# Tuning an antibody Fv against a SnoaL-like domain protein

The target is a SnoaL-like domain-containing protein from Gammaproteobacteria.

Target sequence: MLAKHNNSTYKQHNRNLPDKMTGLVGFLQEFVEDYPEYSYDVKRILVDGDFVIFHSHATLFKDDRGNGQKGMNIIDTWKVENGHIVEHWDSIQALDGFMRFYSQVSGGTIRNDNGVF

Starting Fv, numbered sequentially along each chain: VH: DVQLQESGPSLVKPSQTLSLTCSVTGDSRTSRFFSWIRKFPGNRLEYMGYVFLRRSTQYNPSLKSRISITRDTSKNQYYLDLNSVTTEDTATYYCANLDFDYWGQGTLVTVSA VL: DIVLTQSPATLSVTPGNSVSLSCRASQSVDEYLHWYQQKSHESPRLLIKFTNERVSGIPSRFSGSGSGTDFTLSINSVETEDFGMYFCQQLDPFHNTFGGGTKLEIK

A model of the two together, with the target as the first chain:
């Protein structure tokens, strides 16, 4: 998924993540260390011009996989230019109480200034 | 199946650093996100901050210049350091998980000369 | 900061009667308001999450309602084990705050 990018031109629009691809990769590395059973189950992929959209079900624990009342409903939008990922947006719906608390506790921290649109 | 236990000194002198440990035992598959909360005399609760992942922290702005919350993943322990304490930092200190359904028993810390 | 104002500060009630505890936020917290009970020498116990979702194991006599800035914890037919402190909380790392508490005591 993140195999092609140019860190200097990549913009992160999730305000809770550090900008640039190094910010996203660093977050994901730490996240998987704490949640080794993390699963990102792609439900559909949509392509329109330079944009690729993933609609996915993400779960933190193996026993939650396939359970639509657990984890997160995620939309990830990627923009690709000249074979490189250059921008990312997301929208995340929490599906259980654990993820709803996470969203409330962590959602106030602004780590980049690129805007959410 | 998860237990949290606070530990550390019960008495600290003004201007010193208060250092507390939260030890997590049992199956902790539900969270790697832990918060510190304190209760003052007179029953006022104050959220102090959290640590998540290796270095993702957020601190109460009123404490930001004095507080540090860290973790040691090998020991499954979480630490609170509060610098330059005064008698107004006398409180019972708690650690809790992300959704606040597991709390430690609390440890009373008195700041007194 | 978002200030949560709880009223009354102390509420005296005869067991068997019903009561309502108020929590008012200085600005909207949507439905993200939680209620705790704390008895003497115990840690806080989460009762109601997200305004009206009772935590597993909490008796049905406890219920929550409200939205935005005005929230209520209701206890129908208070039992002797219900006496103690009650706190509301809203969650935001920069604005995570608790109310000042309501003491529920025997009349």
């Amino acid at each position: 998924m993140l195999a092609k990018h140019n860190n200097s031109t990549y913009k992160q629009h999730n305000r809770n993540l550090p900008d640039k691809m190094t910010g996203l990769v660093g977050f994901l590395q730490e996240f998987v260390e704490d949640y080794p059973e993390y699963s990102y189950d792609v439900k559909r992929i949509l392509v329109d011009g330079d944009f690729v959209i993933f609609h996915s079900h993400a779960t933190l624990f193996k026993d939650d996989r396939g359970n639509g009342q657990k984890g997160m409903n995620i939309i990830d939008t990627w923009k690709v230019e000249n074979g490189h990922i250059v921008e990312h947006w997301d929208s995340i719906q929490a599906l259980d109480g654990f993820m709803r608390f996470y969203s409330q506790v962590s959602g106030g921290t602004i780590r980049n200034d690129n805007g959410v649109f | 199946d998860v237990q949290l236990q606070e530990s550390g000194p019960s008495l600290v002198k003004p201007s010193q650093t208060l250092s507390l440990t939260c030890s997590v035992t049992g199956d902790s598959r539900t969270s790697r996100f832990f918060s510190w909360i304190r209760k003052f005399p007179g029953n006022r609760l104050e959220y102090m901050g959290y640590v998540f992942l290796r270095r993702s922290t957020q601190y109460n702005p009123s404490l930001k210049s004095r507080i540090s919350i860290t973790r040691d993943t090998s020991k499954n322990q979480y630490y609170l350091d509060l610098n330059s304490v005064t008698t107004e930092d006398t409180a019972t200190y708690y650690c809790a998980n992300l959704d606040f359904d597991y709390w430690g028993q609390g440890t009373l810390v008195t700041v007194s000369a | 900061d978002i200030v949560l104002t709880q009223s009354p500060a102390t509420l005296s009630v005869t067991p068997g009667n019903s009561v309502s505890l108020s929590c008012r936020a200085s600005q909207s917290v949507d439905e993200y308001l939680h209620w705790y009970q704390q008895k003497s020498h115990e840690s806080p116990r989460l009762l109601i999450k997200f305004t009206n979702e009772r935590v597993s194991g909490i008796p049905s006599r406890f219920s929550g309602s409200g939205s935005g800035t005005d929230f209520t914890l209701s206890i129908n037919s208070v039992e002797t084990e219900d006496f103690g402190m009650y706190f509301c909380q809203q969650l935001d790392p920069f604005h995570n705050t608790f109310g000042g508490g309501t003491k529920l005591e025997i009349k």

All structures and effects described here are computed predictions, and none has been checked at the bench.

## 1. VL E31D/L91N/D92S

Does VL E31D/L91N/D92S leave affinity intact? Predicted affinity actually rises, and this variant becomes the parent sequence.

In CDR-L1, VL Asp31 forms a salt bridge with target Arg100 that the longer glutamate lacked. In CDR-L3, Asn91 gives up leucine's packing against target Phe101, Gln104 and Val105, while Ser92 only grazes Gln104, as aspartate did. VH Tyr50 and Ser56 gain hydrogen bonds to the target's Val105 backbone and Arg111, respectively. The salt bridge plausibly helps, but the three replacements share the credit.

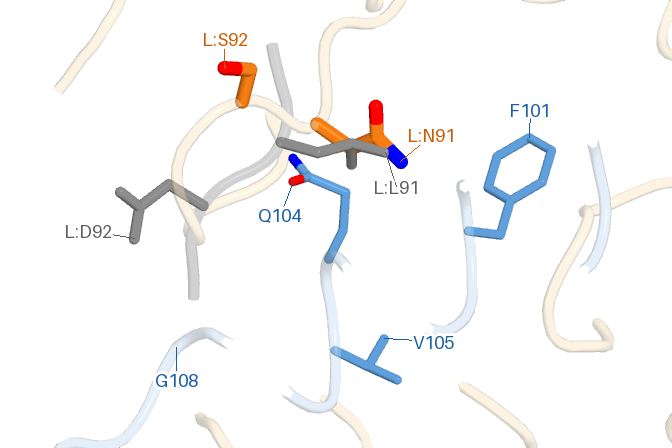
VL L91N/D92S beside target Phe101, Gln104, Val105 and Gly108, with old side chains gray, new ones orange and target residues blue. Only one of the repeated predictions is pictured each time, with dashes for its possible hydrogen bonds; only those that persist from model to model count as bonds in the text.

## 2. VH R54N/L98I with VL F94V

Which binds more strongly, the parent sequence or VH R54N/L98I with VL F94V? The parent is predicted to be stronger.

In CDR-H2, VH Arg54 lies against target Glu30 and forms a salt bridge with Glu33; the short, neutral asparagine does neither. VL Val94 loses phenylalanine's contact with target Gly107 and Gly108. VH Ile98, in CDR-H3, keeps leucine's partners, though neighboring Phe100 loses target Phe101. Any of these losses could contribute.

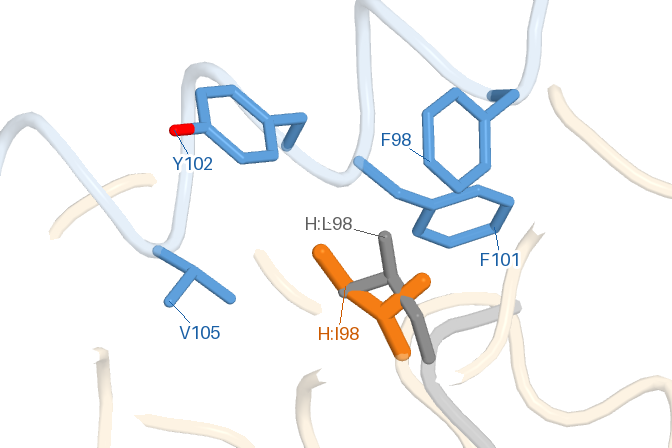
VH L98I with target Phe98, Phe101, Tyr102 and Val105.

## 3. VH R54S/L98A

Before VH R54S/L98A goes on an order sheet, does it hurt binding? Yes, predicted binding suffers badly.

VH Ser54 hydrogen-bonds to target Glu30, but the salt bridge to Glu33 is gone. VH Leu98 nestles among target Phe98, Phe101, Tyr102 and Val105, whereas alanine reaches only Phe101. The pair removes both a favorable charge and hydrophobic bulk, and their costs cannot be separated.

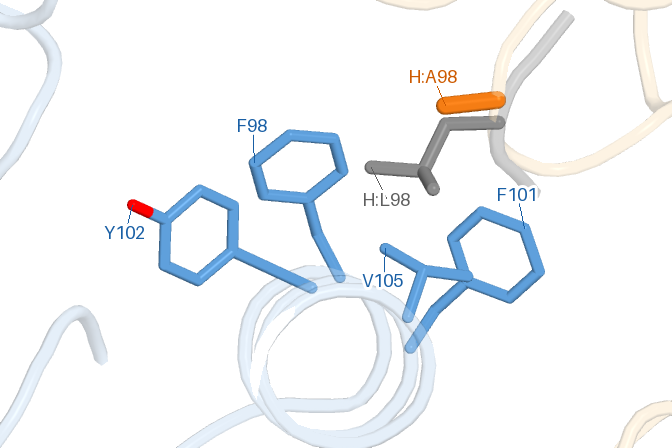
VH L98A with target Phe98, Phe101, Tyr102 and Val105.

## 4. VH L98F

Does VH L98F bind better or worse than the parent sequence? Much worse, according to the prediction.

The new ring keeps target Phe101 and Val105 but loses Phe98 and Tyr102, and VH Phe100 also slips off target Phe101. This lone replacement suggests that hydrophobicity is not enough here: a branched, flexible leucine seems to fit between the target's rings better than a large, flat side chain.

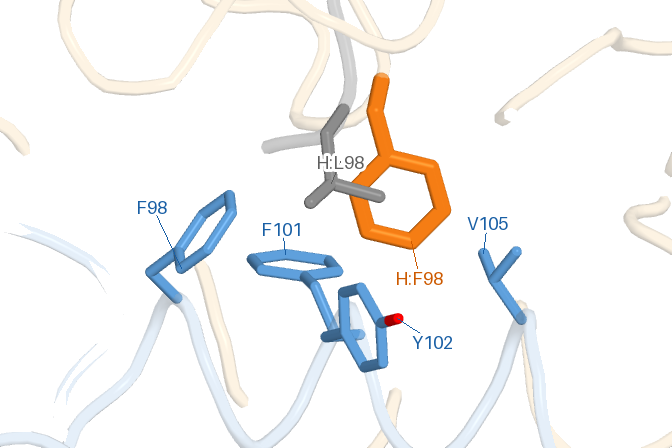
VH L98F with target Phe98, Phe101, Tyr102 and Val105.

## 5. VH L53I with VL Y32I

Suppose VH L53I and VL Y32I are introduced. Is binding predicted to drop? Yes, it is.

In CDR-H2, VH Ile53 keeps leucine's contacts with target Phe27 and Glu30 and adds Phe31. VL Ile32 still meets target Gln104, as tyrosine did. Elsewhere, VL Phe50 loses target Gly97, while VL Glu53 gains a salt bridge with target Arg100. These contacts offer no clear explanation for the decline.

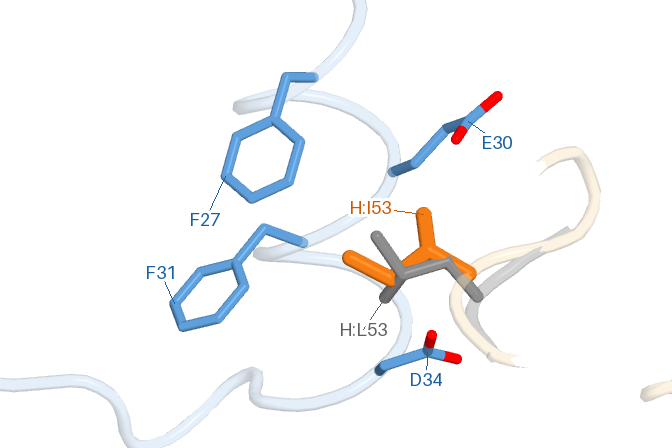
VH L53I with target Phe27, Glu30, Phe31 and Asp34.

## 6. VH L53Y

What does VH L53Y do to binding? It impairs it in the model.

VH Tyr53 stays against target Glu30 but loses Phe27. Nothing else is replaced, so the cost belongs to this position. The bulky ring and its polar hydroxyl probably cannot settle against the target helix where leucine does.

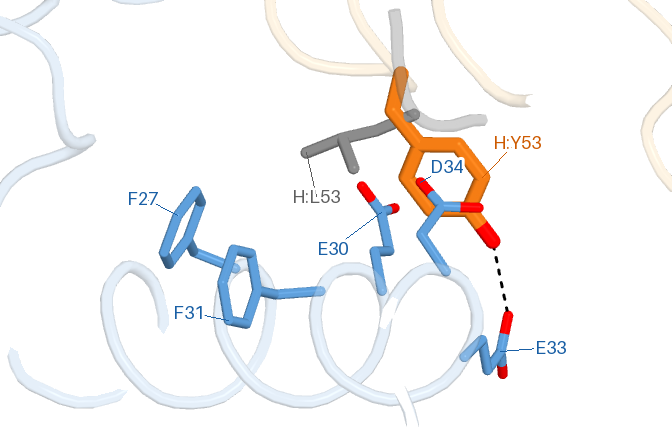
VH L53Y with target Phe27, Glu30, Phe31, Glu33 and Asp34.

## 7. VH T30V/L53V

Does affinity survive VH T30V/L53V? No, predicted affinity falls sharply.

In CDR-H1, VH Thr30 touches target Phe98, but the similarly sized valine makes no lasting contact. VH Val53 loses target Phe27 and Glu30 and merely brushes Asp34. Valine may be too short to stand in for leucine, though the loss at VH position 30 could matter too.

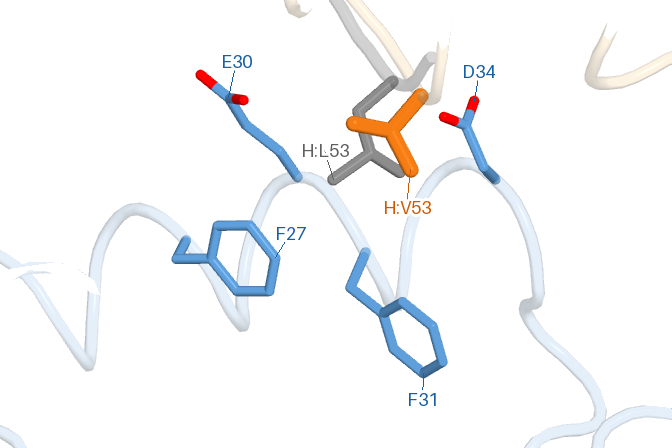
VH L53V with target Phe27, Glu30, Phe31 and Asp34.

## 8. VH D99L/F100L

How does VH D99L/F100L rank against the parent sequence? The parent is predicted to bind far more strongly.

Both original CDR-H3 residues rest against target Phe101. VH Leu99 maintains that contact, but Leu100 does not, and the unchanged VH Leu98 loses target Phe98 and Tyr102. The pair appears to disturb how the whole loop sits on the aromatic patch.

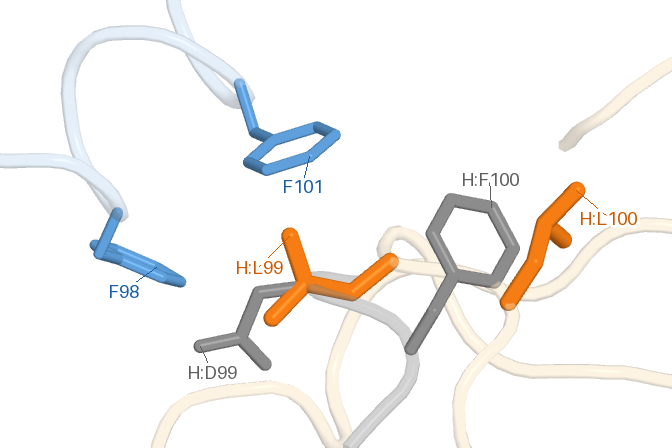
VH D99L/F100L with target Phe98 and Phe101.

## 9. VH R32K/S56T with VL F94N

Would VH R32K/S56T with VL F94N harm binding? No, the predicted effect is essentially neutral, and the parent sequence stays.

In CDR-H1, VH Lys32 keeps a positive charge beside target Asp34 and adds contact with Tyr35. VH Thr56 loses serine's hydrogen bond to target Arg111, and VL Asn94 only skims target Gly108. VH Phe52 shifts from target Val105 toward Phe31 and Tyr35. Gains and losses may simply cancel.

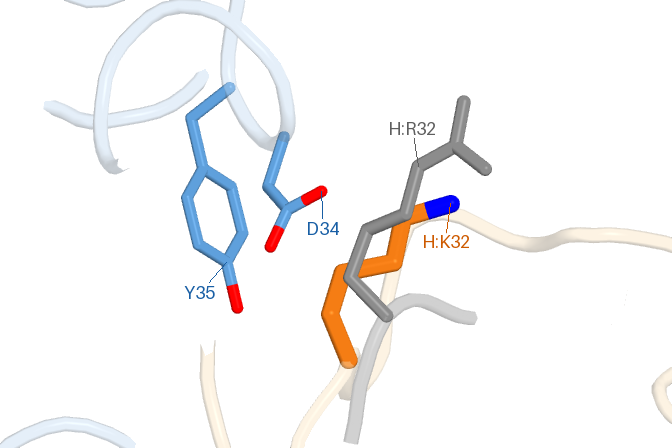
VH R32K with target Asp34 and Tyr35.

## 10. VH D99T

Is VH D99T a better or worse binder than the parent sequence? Neither; the two are predicted to be about equal, and the parent is kept.

Threonine preserves aspartate's contact with target Phe101 and adds Phe98. The negative charge at VH position 99 therefore looks dispensable, and the added contact brings no evident benefit.

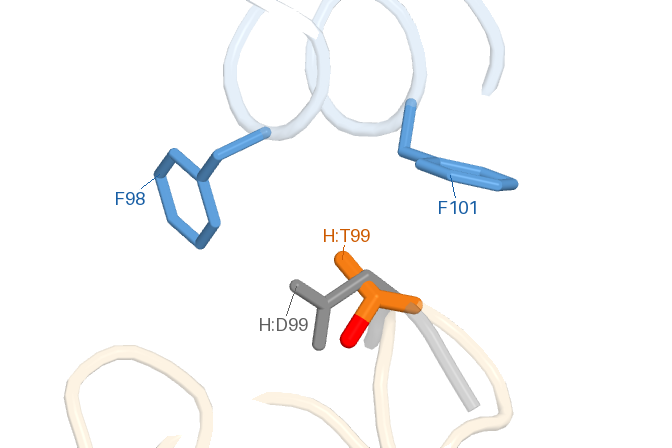
VH D99T with target Phe98 and Phe101.

## 11. VH F52N/L53I

With VH F52N/L53I in place, is binding expected to fall? Yes, and by a wide margin.

In CDR-H2, VH Phe52 covers target Tyr102, Val105 and Ser106, all of which the small, polar asparagine abandons. VH Ile53 now meets target Asp34 instead of Phe27 and Glu30. The salt bridges from VH Arg54 to target Glu33 and from framework VH Arg71 to target Asp34 also vanish. Since Ile53 kept its partners in step 5, the missing ring is the likelier cause of this rearrangement.

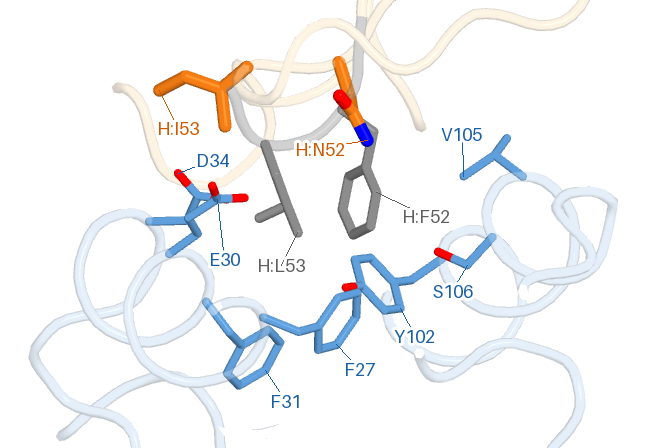
VH F52N/L53I with target Phe27, Glu30, Phe31, Asp34, Tyr102, Val105 and Ser106.

## 12. VL P93N

What effect does VL P93N have on binding? It enhances predicted binding, and the variant becomes the parent sequence.

Proline and asparagine at this CDR-L3 position both make only glancing contact with target Gln104. The new interaction lies elsewhere, in a hydrogen bond from VH Gln58 to the backbone of target Gly108. Releasing proline's backbone constraint may let the neighboring loops settle differently, so the benefit is probably indirect.

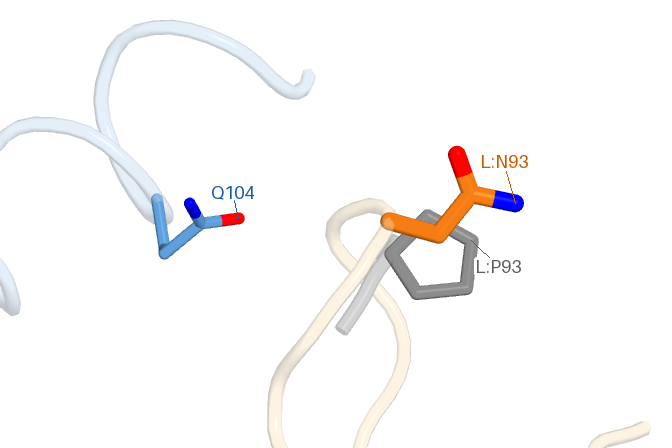
VL P93N with target Gln104.

## 13. VH R29G/D99T with VL F94D

Is affinity preserved by VH R29G/D99T with VL F94D? No, it is predicted to drop steeply.

In CDR-H1, VH Arg29 lies along target Phe61 and forms a salt bridge with Asp64; glycine can do neither. VL Asp94 loses phenylalanine's packing with target Gln104 and Gly107 and hardly reaches Gly108, and the VH Gln58 hydrogen bond disappears. VH D99T keeps its contacts and was neutral alone in step 10, so suspicion falls on the other two replacements.

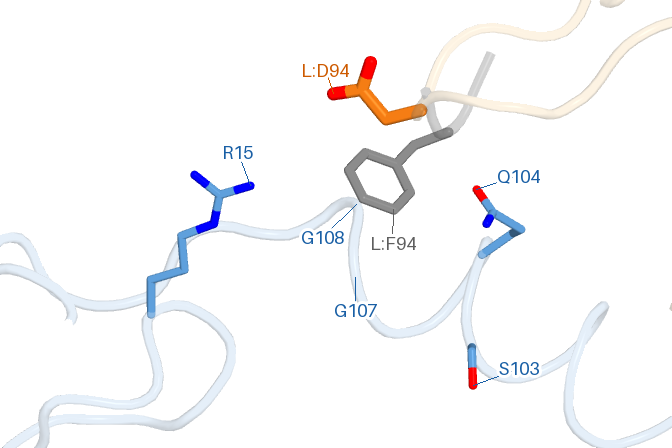
VL F94D with target Arg15, Ser103, Gln104, Gly107 and Gly108.

## 14. VH R29N/L53V

Between VH R29N/L53V and the parent sequence, which binds more tightly? The parent, by a large predicted margin.

VH Asn29 retains neither target Phe61 nor the salt bridge to Asp64. VH Val53 keeps target Asp34 but loses Phe27 and Glu30, echoing step 7. The VH Gln58 hydrogen bond goes again. Both shorter side chains seem to lack the necessary reach, although neither is tested alone.

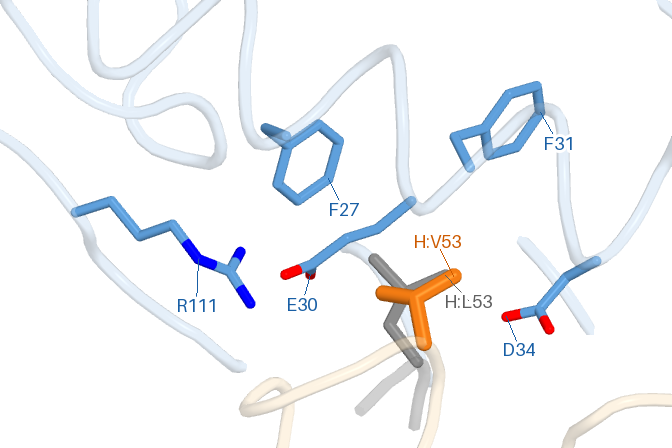
VH L53V with target Phe27, Glu30, Phe31, Asp34 and Arg111.

## 15. VH R32Y/R54K

Would ordering VH R32Y/R54K mean giving up any binding? Yes, predicted binding suffers.

VH Tyr32 still touches target Asp34, and VH Lys54 retains both the Glu30 contact and the Glu33 salt bridge on the target. The contacts alone do not account for the result. One possibility is the loss of positive charge beside this acidic helix, a charge that Lys32 preserved in step 9.

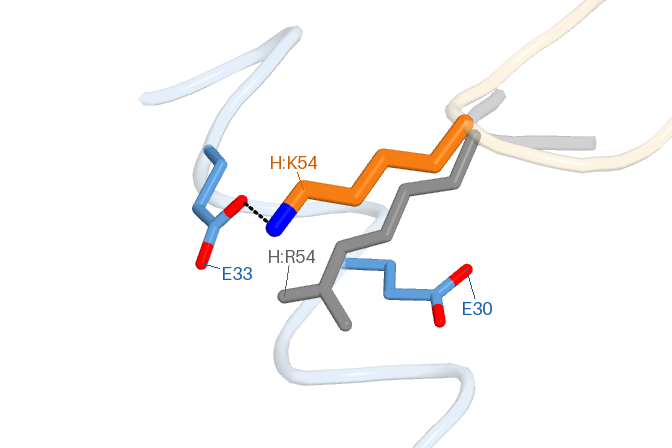
VH R54K with target Glu30 and Glu33.

## 16. VH F34V with VL F94P

Does VH F34V with VL F94P bind better or worse than the parent sequence? Better in the prediction, so it becomes the new parent.

VH position 34, in CDR-H1, has no lasting target contact before or after. VL Pro94 keeps target Gly108 but gives up Gln104 and Gly107. The gains come in CDR-H1: VH Arg29 reaches target Phe98, and VH Arg32 adds contact with target Tyr35 and a hydrogen bond to the Asp34 backbone. Valine might reseat CDR-H1 and proline might stiffen CDR-L3, but their contributions are not separated.

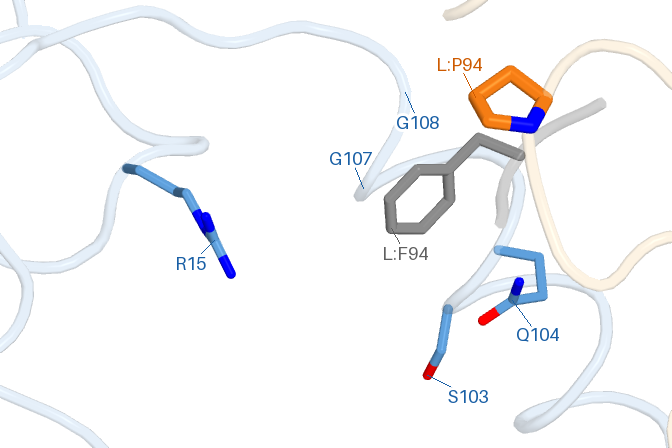
VL F94P with target Arg15, Ser103, Gln104, Gly107 and Gly108.

## 17. VH F33K/L98P

If VH F33K/L98P is introduced, is binding predicted to drop? Yes, severely.

In the parent sequence, VH Phe33 rests on target Val105, and VH Leu98 on target Phe98, Phe101 and Tyr102. The variant cannot be placed reliably on the target, so its contacts are unknown. Putting a charge against a hydrophobic surface and a proline into CDR-H3 could each be disruptive.

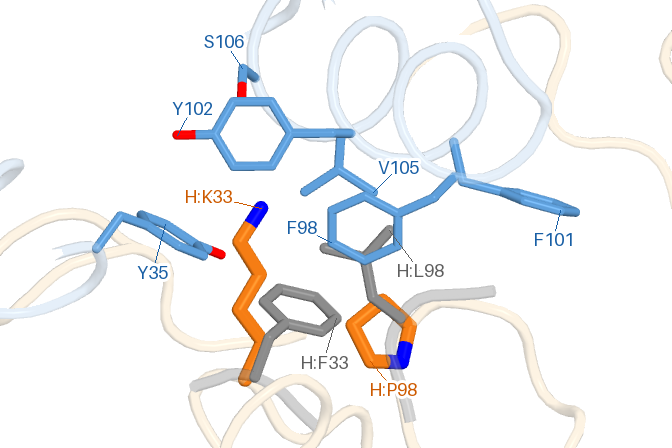
VH F33K/L98P with target Tyr35, Phe98, Phe101, Tyr102, Val105 and Ser106.

## What this target wants from a binder

The best design comes from step 16 and carries VH F34V with VL E31D/L91N/D92S/P93N/F94P. It is predicted to bind far better than the starting Fv, and its interface is modelled with confidence.

Final sequence: VH: DVQLQESGPSLVKPSQTLSLTCSVTGDSRTSRFVSWIRKFPGNRLEYMGYVFLRRSTQYNPSLKSRISITRDTSKNQYYLDLNSVTTEDTATYYCANLDFDYWGQGTLVTVSA VL: DIVLTQSPATLSVTPGNSVSLSCRASQSVDDYLHWYQQKSHESPRLLIKFTNERVSGIPSRFSGSGSGTDFTLSINSVETEDFGMYFCQQNSNPHNTFGGGTKLEIK

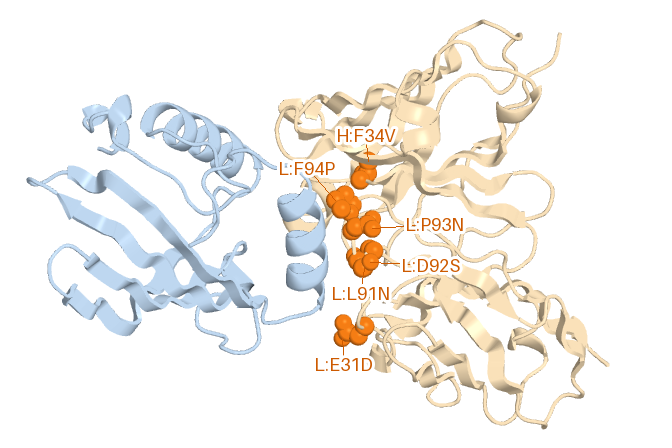
The whole final complex, with the target pale blue, the binder pale orange and side chains that differ from the start as orange spheres.

The predictions favor a well-fitted hydrophobic core over target Phe98, Phe101, Tyr102 and Val105. That means leucine at VH 98, with aromatic rings at VH 33, 50, 52 and 100. VL His34, Lys49 and Phe50 help enclose target Phe101. Leucine is also preferred at VH 53, against target Phe27.

Around that core, they favor complementary charges. VH Arg29 pairs with target Asp64, VH Arg54 with Glu33 and VH Arg71 with Asp34, which VH Arg32 also contacts. VL Asp31 meets target Arg100.

The supporting positions allow more freedom. VH 99 accepts aspartate or threonine, and the favored CDR-L3 combines small polar residues at VL 91 to 93 with proline at 94. In the final model, the backbones of VL Asn91 and Ser92 hydrogen-bond to target Gln104.

The clearest things to avoid are phenylalanine at VH 98 and tyrosine at VH 53, each predicted to weaken binding on its own. Combined replacements also argue against shrinking either leucine, removing the rings at VH 33, 52 or 100, or stripping positive charge from VH 29, 32 or 54.